# Side-chain changes at a nanobody interface with an OmpA family protein

## The starting design

The starting design was a 126-residue nanobody (VHH) directed at a bacterial OmpA family protein. All structures and binding effects described here were predicted by computation, and none was measured.

Target sequence: MNYSDFDQNPDYVVETSNKQNDRPAGLEKKIITQLNINFNVNSVTIKSTQLDQLRQMAELMKTYPDTTVVIEGHTDSRGSATKNLEISRRRAQSIKKYFANTFGIAPERITAEGFGDTRPIASNATSEGRRKNRRVLVILYGNAEKP

Starting nanobody sequence: QVQLVESGGGLVQAGGSLRLSCAASGNIRNILSMGWYRQTPGSQRELVATIEYIDGRFAGNTNYVDSVKGRFTISGDNAKNTVYLQMSSLKPEDTAVYYCNLLRWDDDTDEIPDYWGQGTQVTVSS

Backbone model:
């Protein structure tokens, strides 16, 4: 009963009822794709496959200039909440720097935020769960308008 | 802990060529990319070209600012941890200090520090 890939990246797109509001076309966020980068204590967490996925996201952004990316930093529960928030912000900014500089995406299309330990995806009671929580989530958004 | 040593700058006539080199040494494990930026007085540094480092190699995946496409080529020598910028068809607008940049993943902090060389002057006379 091992978990599978369907547990790795919860779809965090909020599918609120945006039909009753005064909603301008094109303001709905739609997740095109997302990537969860786990940071282990060794360097194997950022693998060539994850770098390929980031590159593919960047190529989509070059093809579709209306797209944006949100980068979310997350920690495990060890340490203080204040330090975890700062660390997660720095990690998100690091990925933003890499994404913008390596792939040439305009920085205004990239939002980087940190959430500290407030959004765990696994148990912080185990070493393996804490490893899963130490992550950066990279989410590519498109406009909700139909082509 | 990371040292970047640039070389190859100088004075050149418009239409000419230069080749810049940047050798990396020190604590350079987990390299993600290297690249070249340029800066004129009073301006921000501008990305010129980057090359990805994948699986211990400069993989040939490259990116260029539009103004240098077709004229500049970035490449790497894995054995020497060195990247090059071959600049051809140089224009007076290319006059700047050129800086080498290296991004690596720091597996102790899970951050991506960047490192910069001291810069090398390229001057293109008309």
């Amino acid at each position: 009963m091992n978990y599978s890939d369907f547990d790795q990246n919860p779809d965090y797109v909020v599918e609120t009822s945006n039909k009753q509001n005064d909603r301008p076309a094109g303001l709905e966020k739609k997740i095109i794709t997302q990537l969860n980068i786990n940071f282990n204590v060794n360097s194997v967490t950022i693998k060539s496959t994850q770098l390929d996925q980031l590159r593919q996201m960047a190529e989509l952004m070059k093809t579709y200039p209306d797209t944006t990316v949100v980068i979310e930093g997350h920690t495990d529960s060890r340490g203080s909440a204040t330090k975890n928030l700062e660390i997660s912000r720095r990690r998100a900014q690091s990925i933003k720097k890499y994404f913008a500089n390596t792939f040439g995406i305009a920085p205004e299309r990239i939002t980087a935020e940190g959430f500290g330990d407030t959004r765990p995806i696994a148990s912080n009671a185990t070493s393996e769960g804490r490893r899963k929580n130490r992550r950066v989530l990279v989410i590519l958004y498109g406009n909700a308008e139909k082509p | 802990q990371v040292q970047l040593v640039e070389s190859g700058g100088g004075l050149v006539q418009a239409g000419g060529s230069l080749r810049l080199s940047c050798a990396a040494s020190g604590n350079i494990r987990n390299i993600l990319s290297m690249g070249w930026y340029r800066q004129t007085p009073g301006s921000q540094r501008e990305l010129v070209a980057t090359i990805e480092y994948i699986d211990g190699r400069f993989a040939g995946n490259t990116n260029y600012v539009d103004s240098v496409k077709g004229r500049f080529t970035i490449s790497g020598d894995n054995a020497k941890n060195t990247v090059y910028l071959q600049m051809s068809s140089l224009k007076p607008e290319d006059t700047a200090v050129y800086y080498c940049n290296l991004l690596r993943w720091d597996d102790d902090t899970d951050e991506i520090p960047d490192y910069w060389g001291q810069g090398t002057q390229v001057t293109v006379s008309s």

Numbering runs sequentially along each chain, without an antibody scheme. The nanobody's CDR3 lay along the target helix bearing R90, R91, S94, K97 and Y98, and reached the target loop containing F39 and I46. CDR1, CDR2 and nearby framework residues gathered around target Y98, N101 and T102, and extended to R55 and K62 on another helix. Each design was made from, and compared with, the best sequence so far, called the parent sequence.

## CDR1, CDR2 and the flanking salt bridges

Design 1, L32T/E52D/E111D/D114S, was a far poorer predicted binder. In the parent sequence, L32 rested against target Y98, while E52, E111 and D114 formed salt bridges with target R55, R90 and K97, respectively. The variant could not be placed reliably. Shortening or removing the acids may have broken those pairs, but no single change could be blamed.

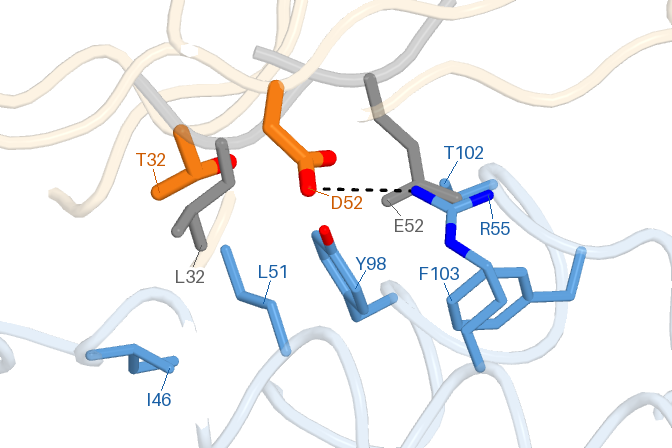
E52D and L32T near target R55, Y98 and T102, with old side chains in gray, new ones in orange and target residues in blue. The close-ups each come from a single predicted structure, whose polar contacts are dashed; some don't hold up in repeat predictions, and the text doesn't count them.

With L32R alone, in design 2, predicted binding was weaker, and the position of the nanobody was uncertain. The CDR1 leucine had offered a compact nonpolar surface to the ring of target Y98, a setting that probably suited a long, charged arginine less well.

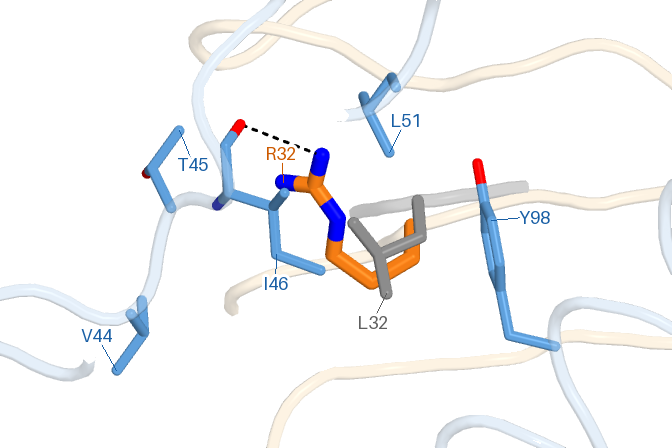
L32R beside target I46, L51 and Y98.

Design 3 carried I54E in CDR2, and predicted affinity rose. The isoleucine had only grazed target S48 and R55. The glutamate lay near target D52, a normally unfavorable pairing of like charges, so the local contacts did not explain the gain. Elsewhere, framework Y37 acquired a hydrogen bond to the backbone of target N101. I54E entered the parent sequence.

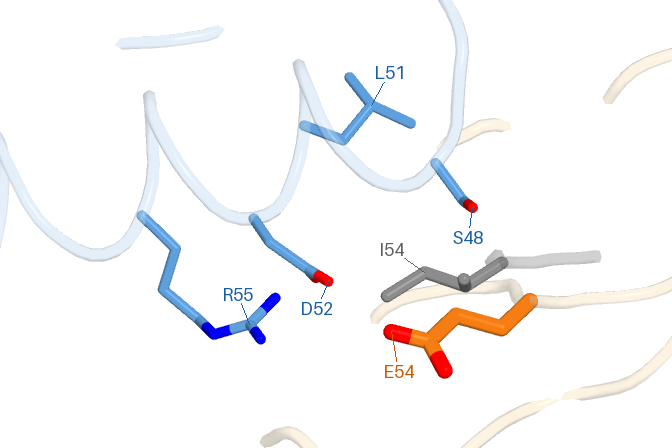
I54E among target S48, L51, D52 and R55.

S33D, in design 4, sent computed binding sharply down. The CDR1 serine had sat against target T102 and hydrogen-bonded to it, whereas the variant yielded no dependable model of the complex. A charged carboxylate was probably costly to bury where a small, neutral hydroxyl had fitted.

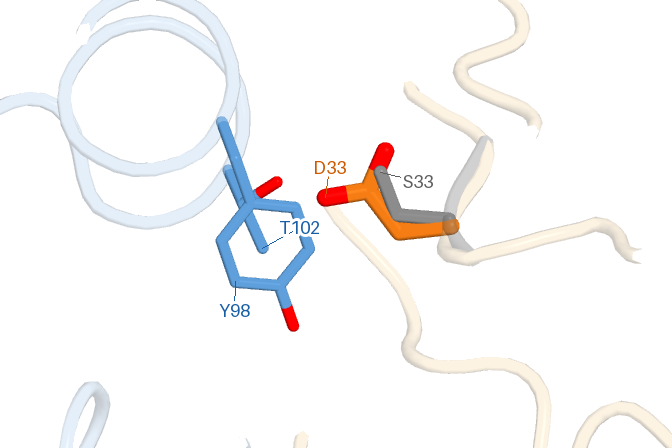
S33D near target Y98 and T102, with the variant overlaid on the earlier design's pose.

Design 5 combined N30T/S33K/T50H/D110N, and predicted binding was much weaker. Binder N30 had only brushed target T45, but S33 and T50 had both hydrogen-bonded to target T102, and D110 had paired with target R91. No reliable placement emerged. Crowding around T102 was a plausible cause, although the changes were not separated.

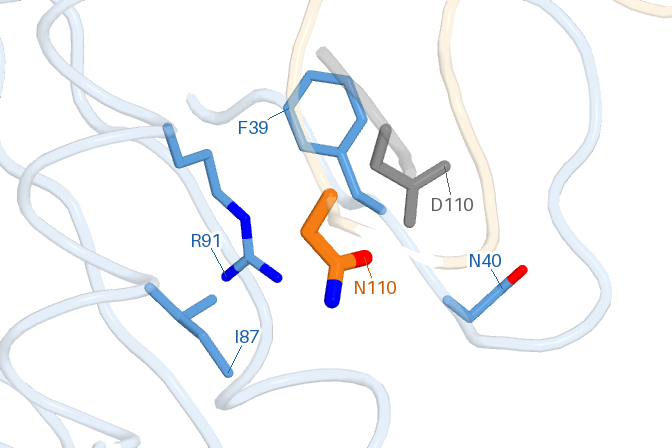
D110N near target F39, I87 and R91.

## CDR3 and the surface around target Y98 and T102

Design 6, L103M/D107N in CDR3, was a better predicted binder. Methionine kept the leucine's contacts with target K97 and Y98, and the neutral asparagine settled against target V44, where the aspartate had made no lasting contact. Binder T109, D110 and E111 also gained contacts with target R91, suggesting a better-seated loop. Neither change could be credited alone, and both were carried forward.

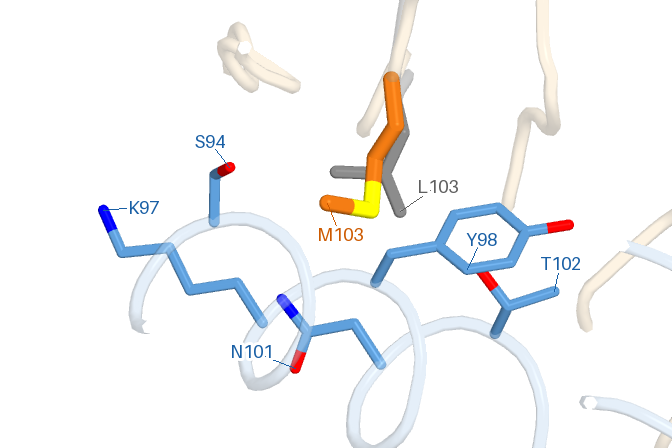
L103M beside target K97, Y98, N101 and T102.

For design 7, T50I/I112S, predicted affinity fell steeply. Binder T50 had hydrogen-bonded to the backbone of target T102, and I112 had nestled against target S94, I95 and Y98. The variant's binding mode was unresolved. The pair removed a hydroxyl at one site and nonpolar bulk at the other, and either loss could have mattered.

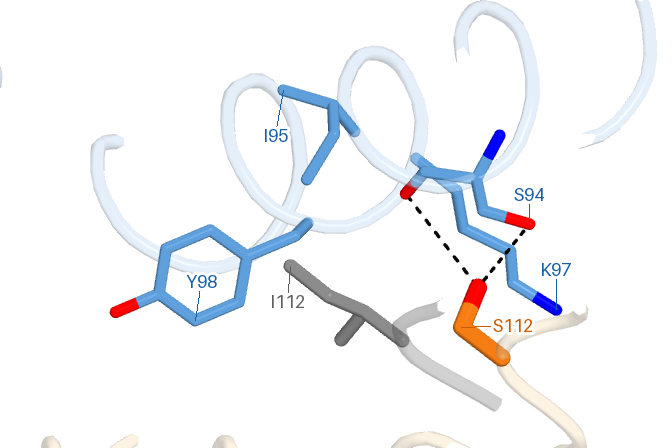
I112S near target S94, I95, K97 and Y98.

In design 8, L32M/T50D was predicted to be highly damaging, and no trustworthy complex was obtained. Binder L32 had contacted target I46 and Y98, and methionine at least preserved its nonpolar character. Aspartate, however, lacked the hydroxyl with which T50 had bonded to the backbone of target T102, making it a plausible but unproven culprit.

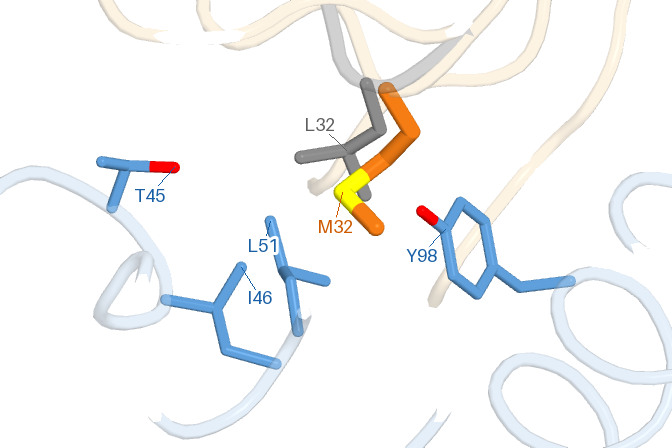
L32M near target I46, L51 and Y98, with the variant superposed on the earlier design's pose.

Computed binding went down with M103Q in design 9. The glutamine stayed against target Y98 and hydrogen-bonded to its backbone and to target T102, while binder D114 gained a hydrogen bond to target N101. The methionine's contact with target K97 was lost, however. Nonpolar cover of this patch appeared to be worth more than added hydrogen bonds, which must compete with water.

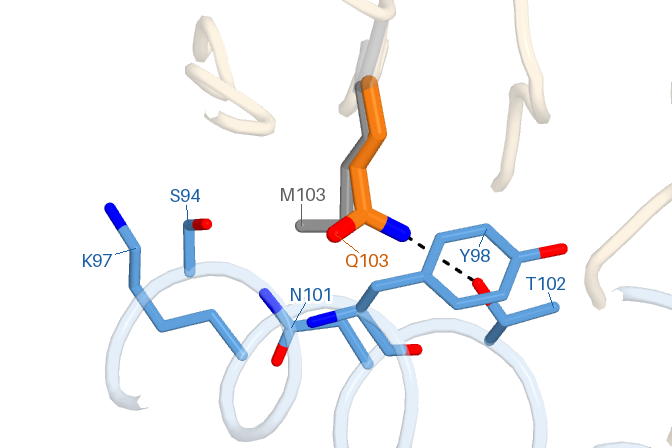
M103Q beside target K97, Y98 and T102.

## CDR3 at the target loop

Design 10 introduced D110G, and predicted binding was stronger. The aspartate had contacted target F39 and formed a salt bridge with target R91, whereas glycine only skimmed target V44 and R91. Binder N107 exchanged its packing against target V44 for a backbone-to-backbone hydrogen bond, and W105 also bonded to the V44 backbone. Glycine's small size and flexibility may have let CDR3 fit the target loop more closely. D110G was retained.

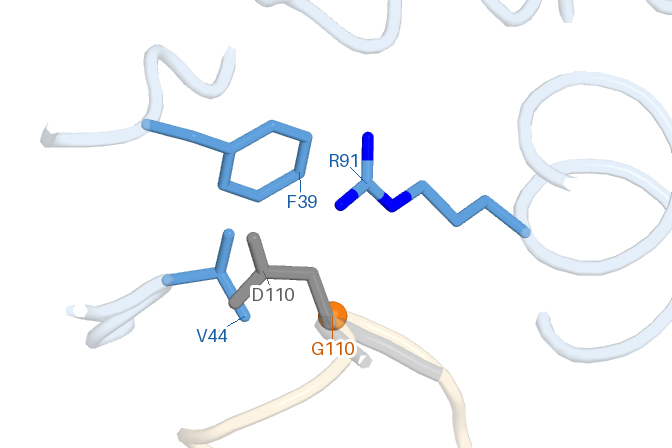
D110G near target F39, V44 and R91.

D108E, in design 11, was predicted to be tolerated, with essentially no change in binding. Both acids made only glancing contact with target V44, so the extra methylene probably had little to engage. The parent sequence was kept.

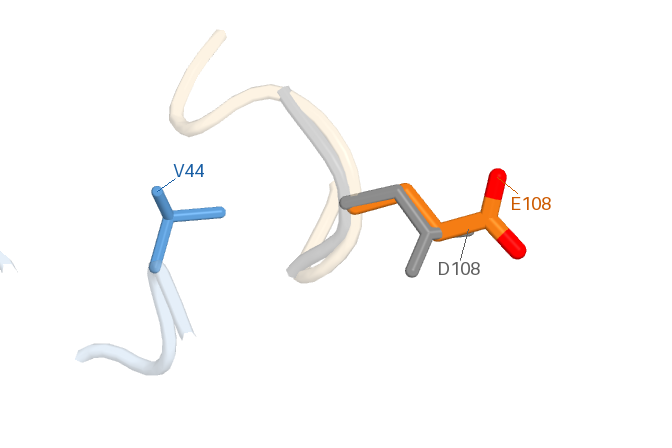
D108E next to target V44.

With W105L, design 12 was a poorer predicted binder. Tryptophan had spanned target F39 and I46 and hydrogen-bonded to the backbone of V44. Leucine, smaller and without the ring NH, kept only the I46 contact, and binder N107 lost its contact with target T45. In this parent sequence, the reduced coverage of the loop probably accounted for the decline.

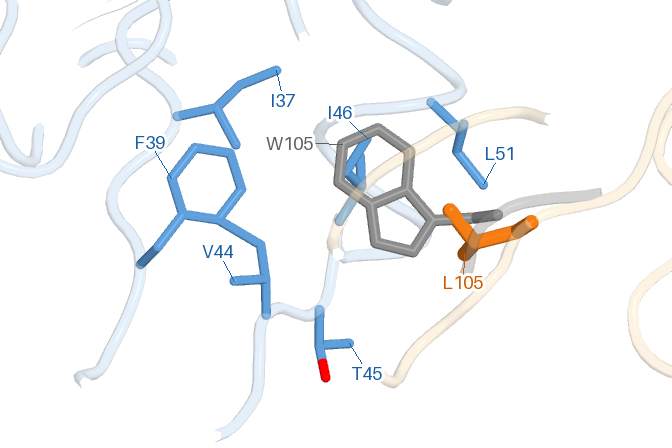
W105L against target F39, V44, T45 and I46.

## Along the helix from target I87 to T102

Design 13, L32F/T109V, showed a large fall in predicted affinity and could not be positioned with confidence. Binder L32 had fitted against target L51 and Y98, where a rigid ring may have been too bulky. T109 had bonded to target R91 through its backbone, which valine could also do in principle, but the two effects were not isolated.

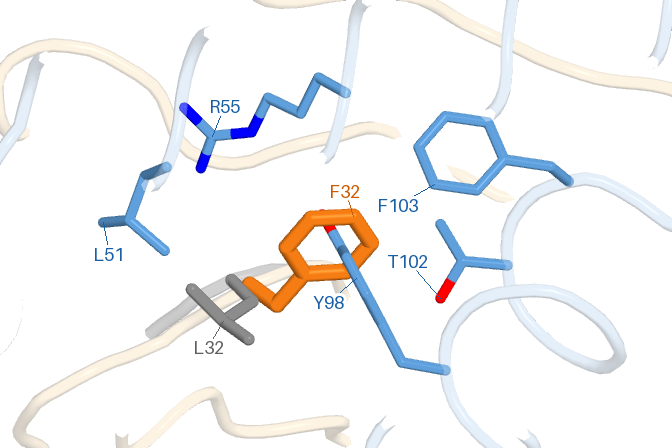
L32F near target L51, R55 and Y98, with the variant laid over the earlier design's pose.

I112L, in design 14, made predicted binding far weaker. Leucine kept the backbone hydrogen bond to target S94 and the contact with Y98, but touched target K97 in place of I95. Despite some new contacts nearby, binder W105 lost target F39, E111 lost target I87, and E52 lost its packing against target R55. Because the two side chains are isomers, the result pointed to shape, with isoleucine's β-branch apparently helping to seat CDR3.

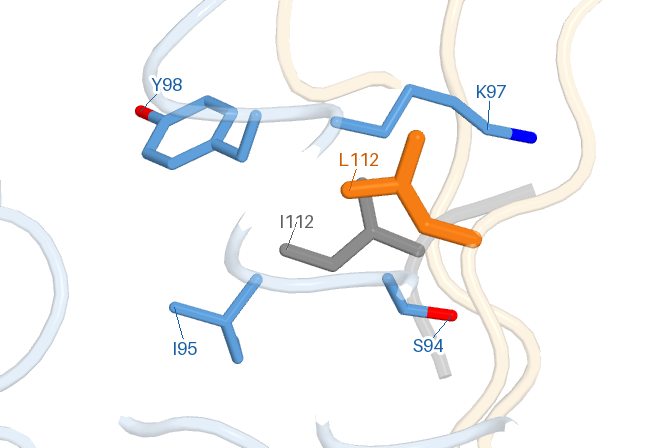
I112L beside target S94, I95, K97 and Y98.

Design 15 combined M103F/W105L/D108E/E111I, and computed binding went up. The new phenylalanine covered target K97 and Y98 and extended to N101, to which binder Y37 gained a hydrogen bond. Binder L105 lay against target V44, T45 and I46, while E108 merely grazed target N42. I111 gave up the salt bridge to target R90 but stayed against I87, R90 and R91, probably using the arginines' nonpolar stems.

Alone, W105L had been predicted to be damaging and D108E neutral, so the gain likely came from M103F, E111I or an interplay among the changes. All four entered the parent sequence.

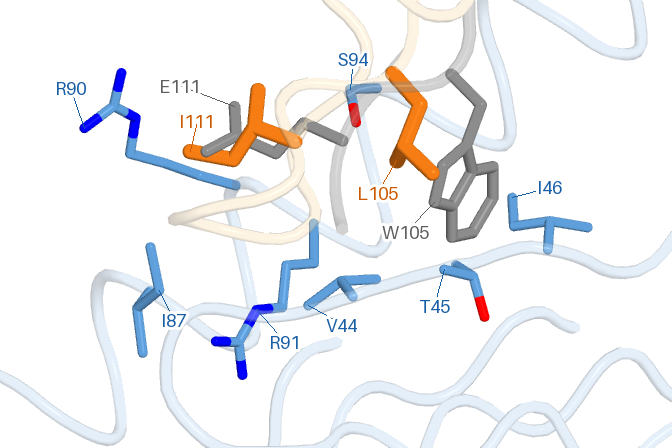
E111I and W105L with target V44, T45, I46, I87, R90 and R91.

Design 16, T50N/E108D/I111Y/I112M, was a much poorer predicted binder. N50 and M112 preserved their predecessors' contacts, and D108 remained marginal, but Y111 no longer touched target I87. Binder S33 lost its packing against target T102, Y37 a hydrogen bond to target N101, and E52 its contact with target F103. The fit seemed to have loosened broadly, with no one change shown to be responsible.

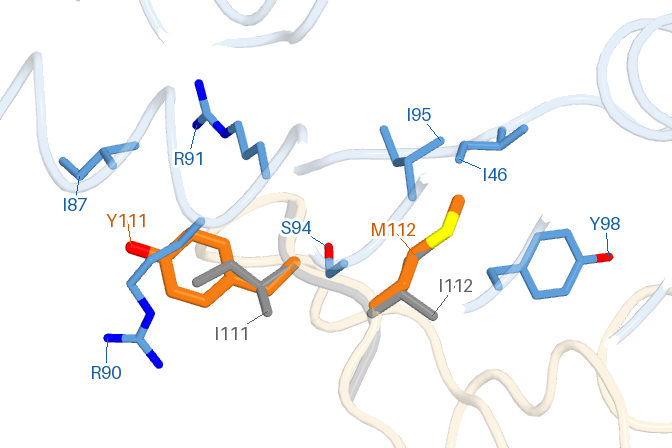
I112M and I111Y with target I87, R90, R91, I95 and Y98.

Predicted affinity fell with G110K in design 17. Unlike glycine, lysine pressed against target F39 and R91 and hydrogen-bonded to the backbone of target S43. However, binder L105 lost target V44 and I46, and N107 lost its backbone pairing with V44. As with aspartate, a side chain here seemed to hinder the neighbors' fit against the loop.

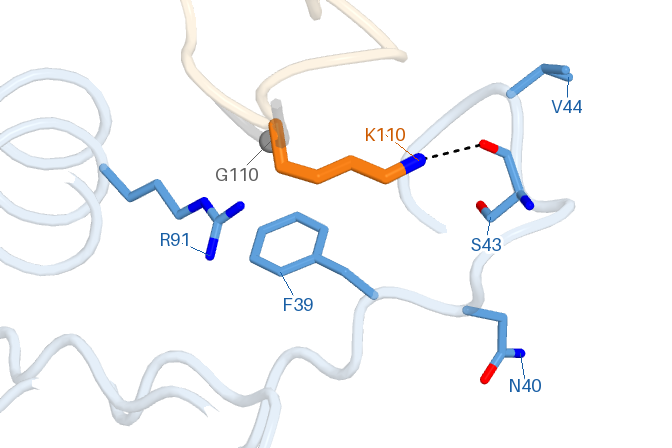
G110K near target F39, S43, V44 and R91.

## The final design

Design 15 was the best overall. It differed from the start by I54E/L103F/W105L/D107N/D108E/D110G/E111I and was a far better predicted binder, with a confidently modelled interface.

Final nanobody sequence: QVQLVESGGGLVQAGGSLRLSCAASGNIRNILSMGWYRQTPGSQRELVATIEYEDGRFAGNTNYVDSVKGRFTISGDNAKNTVYLQMSSLKPEDTAVYYCNLFRLDNETGIIPDYWGQGTQVTVSS

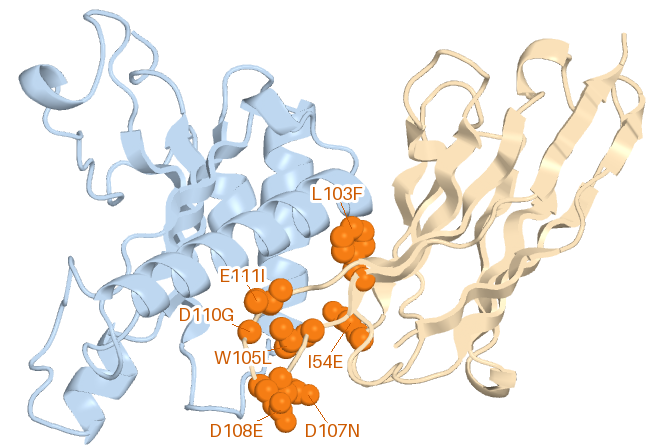
The whole final complex, with the target in pale blue, the binder in pale orange and side chains that differ from the start as orange spheres.

## What the target wants from a binder

The predictions favored nonpolar side chains of particular shapes around target Y98: leucine at binder position 32, isoleucine at 112, and phenylalanine or methionine at 103. Arginine at 32 and glutamine at 103 were disfavored, and leucine at 112 strongly so. Isoleucine at 111 suited target I87, R90 and R91, although it was never tested alone.

Around target T102, the predictions favored keeping the small hydroxyl side chains of binder S33 and T50 and avoiding aspartate at 33. Every design altering T50 fared much worse, though always alongside other changes. Binder Y37 bonded to target N101, and E52 and D114 kept their salt bridges to target R55 and K97. Glutamate at 54 was preferred to isoleucine for unclear reasons.

At the target loop, the predictions favored glycine over aspartate or lysine at binder position 110, together with backbone pairing between binder N107 and target V44. Position 105 supplied nonpolar cover of target I46, with leucine succeeding only in combination, and position 108 accepted either acid. Overall, a close fit of CDR3 appeared to matter more than an extra hydrogen bond or salt bridge.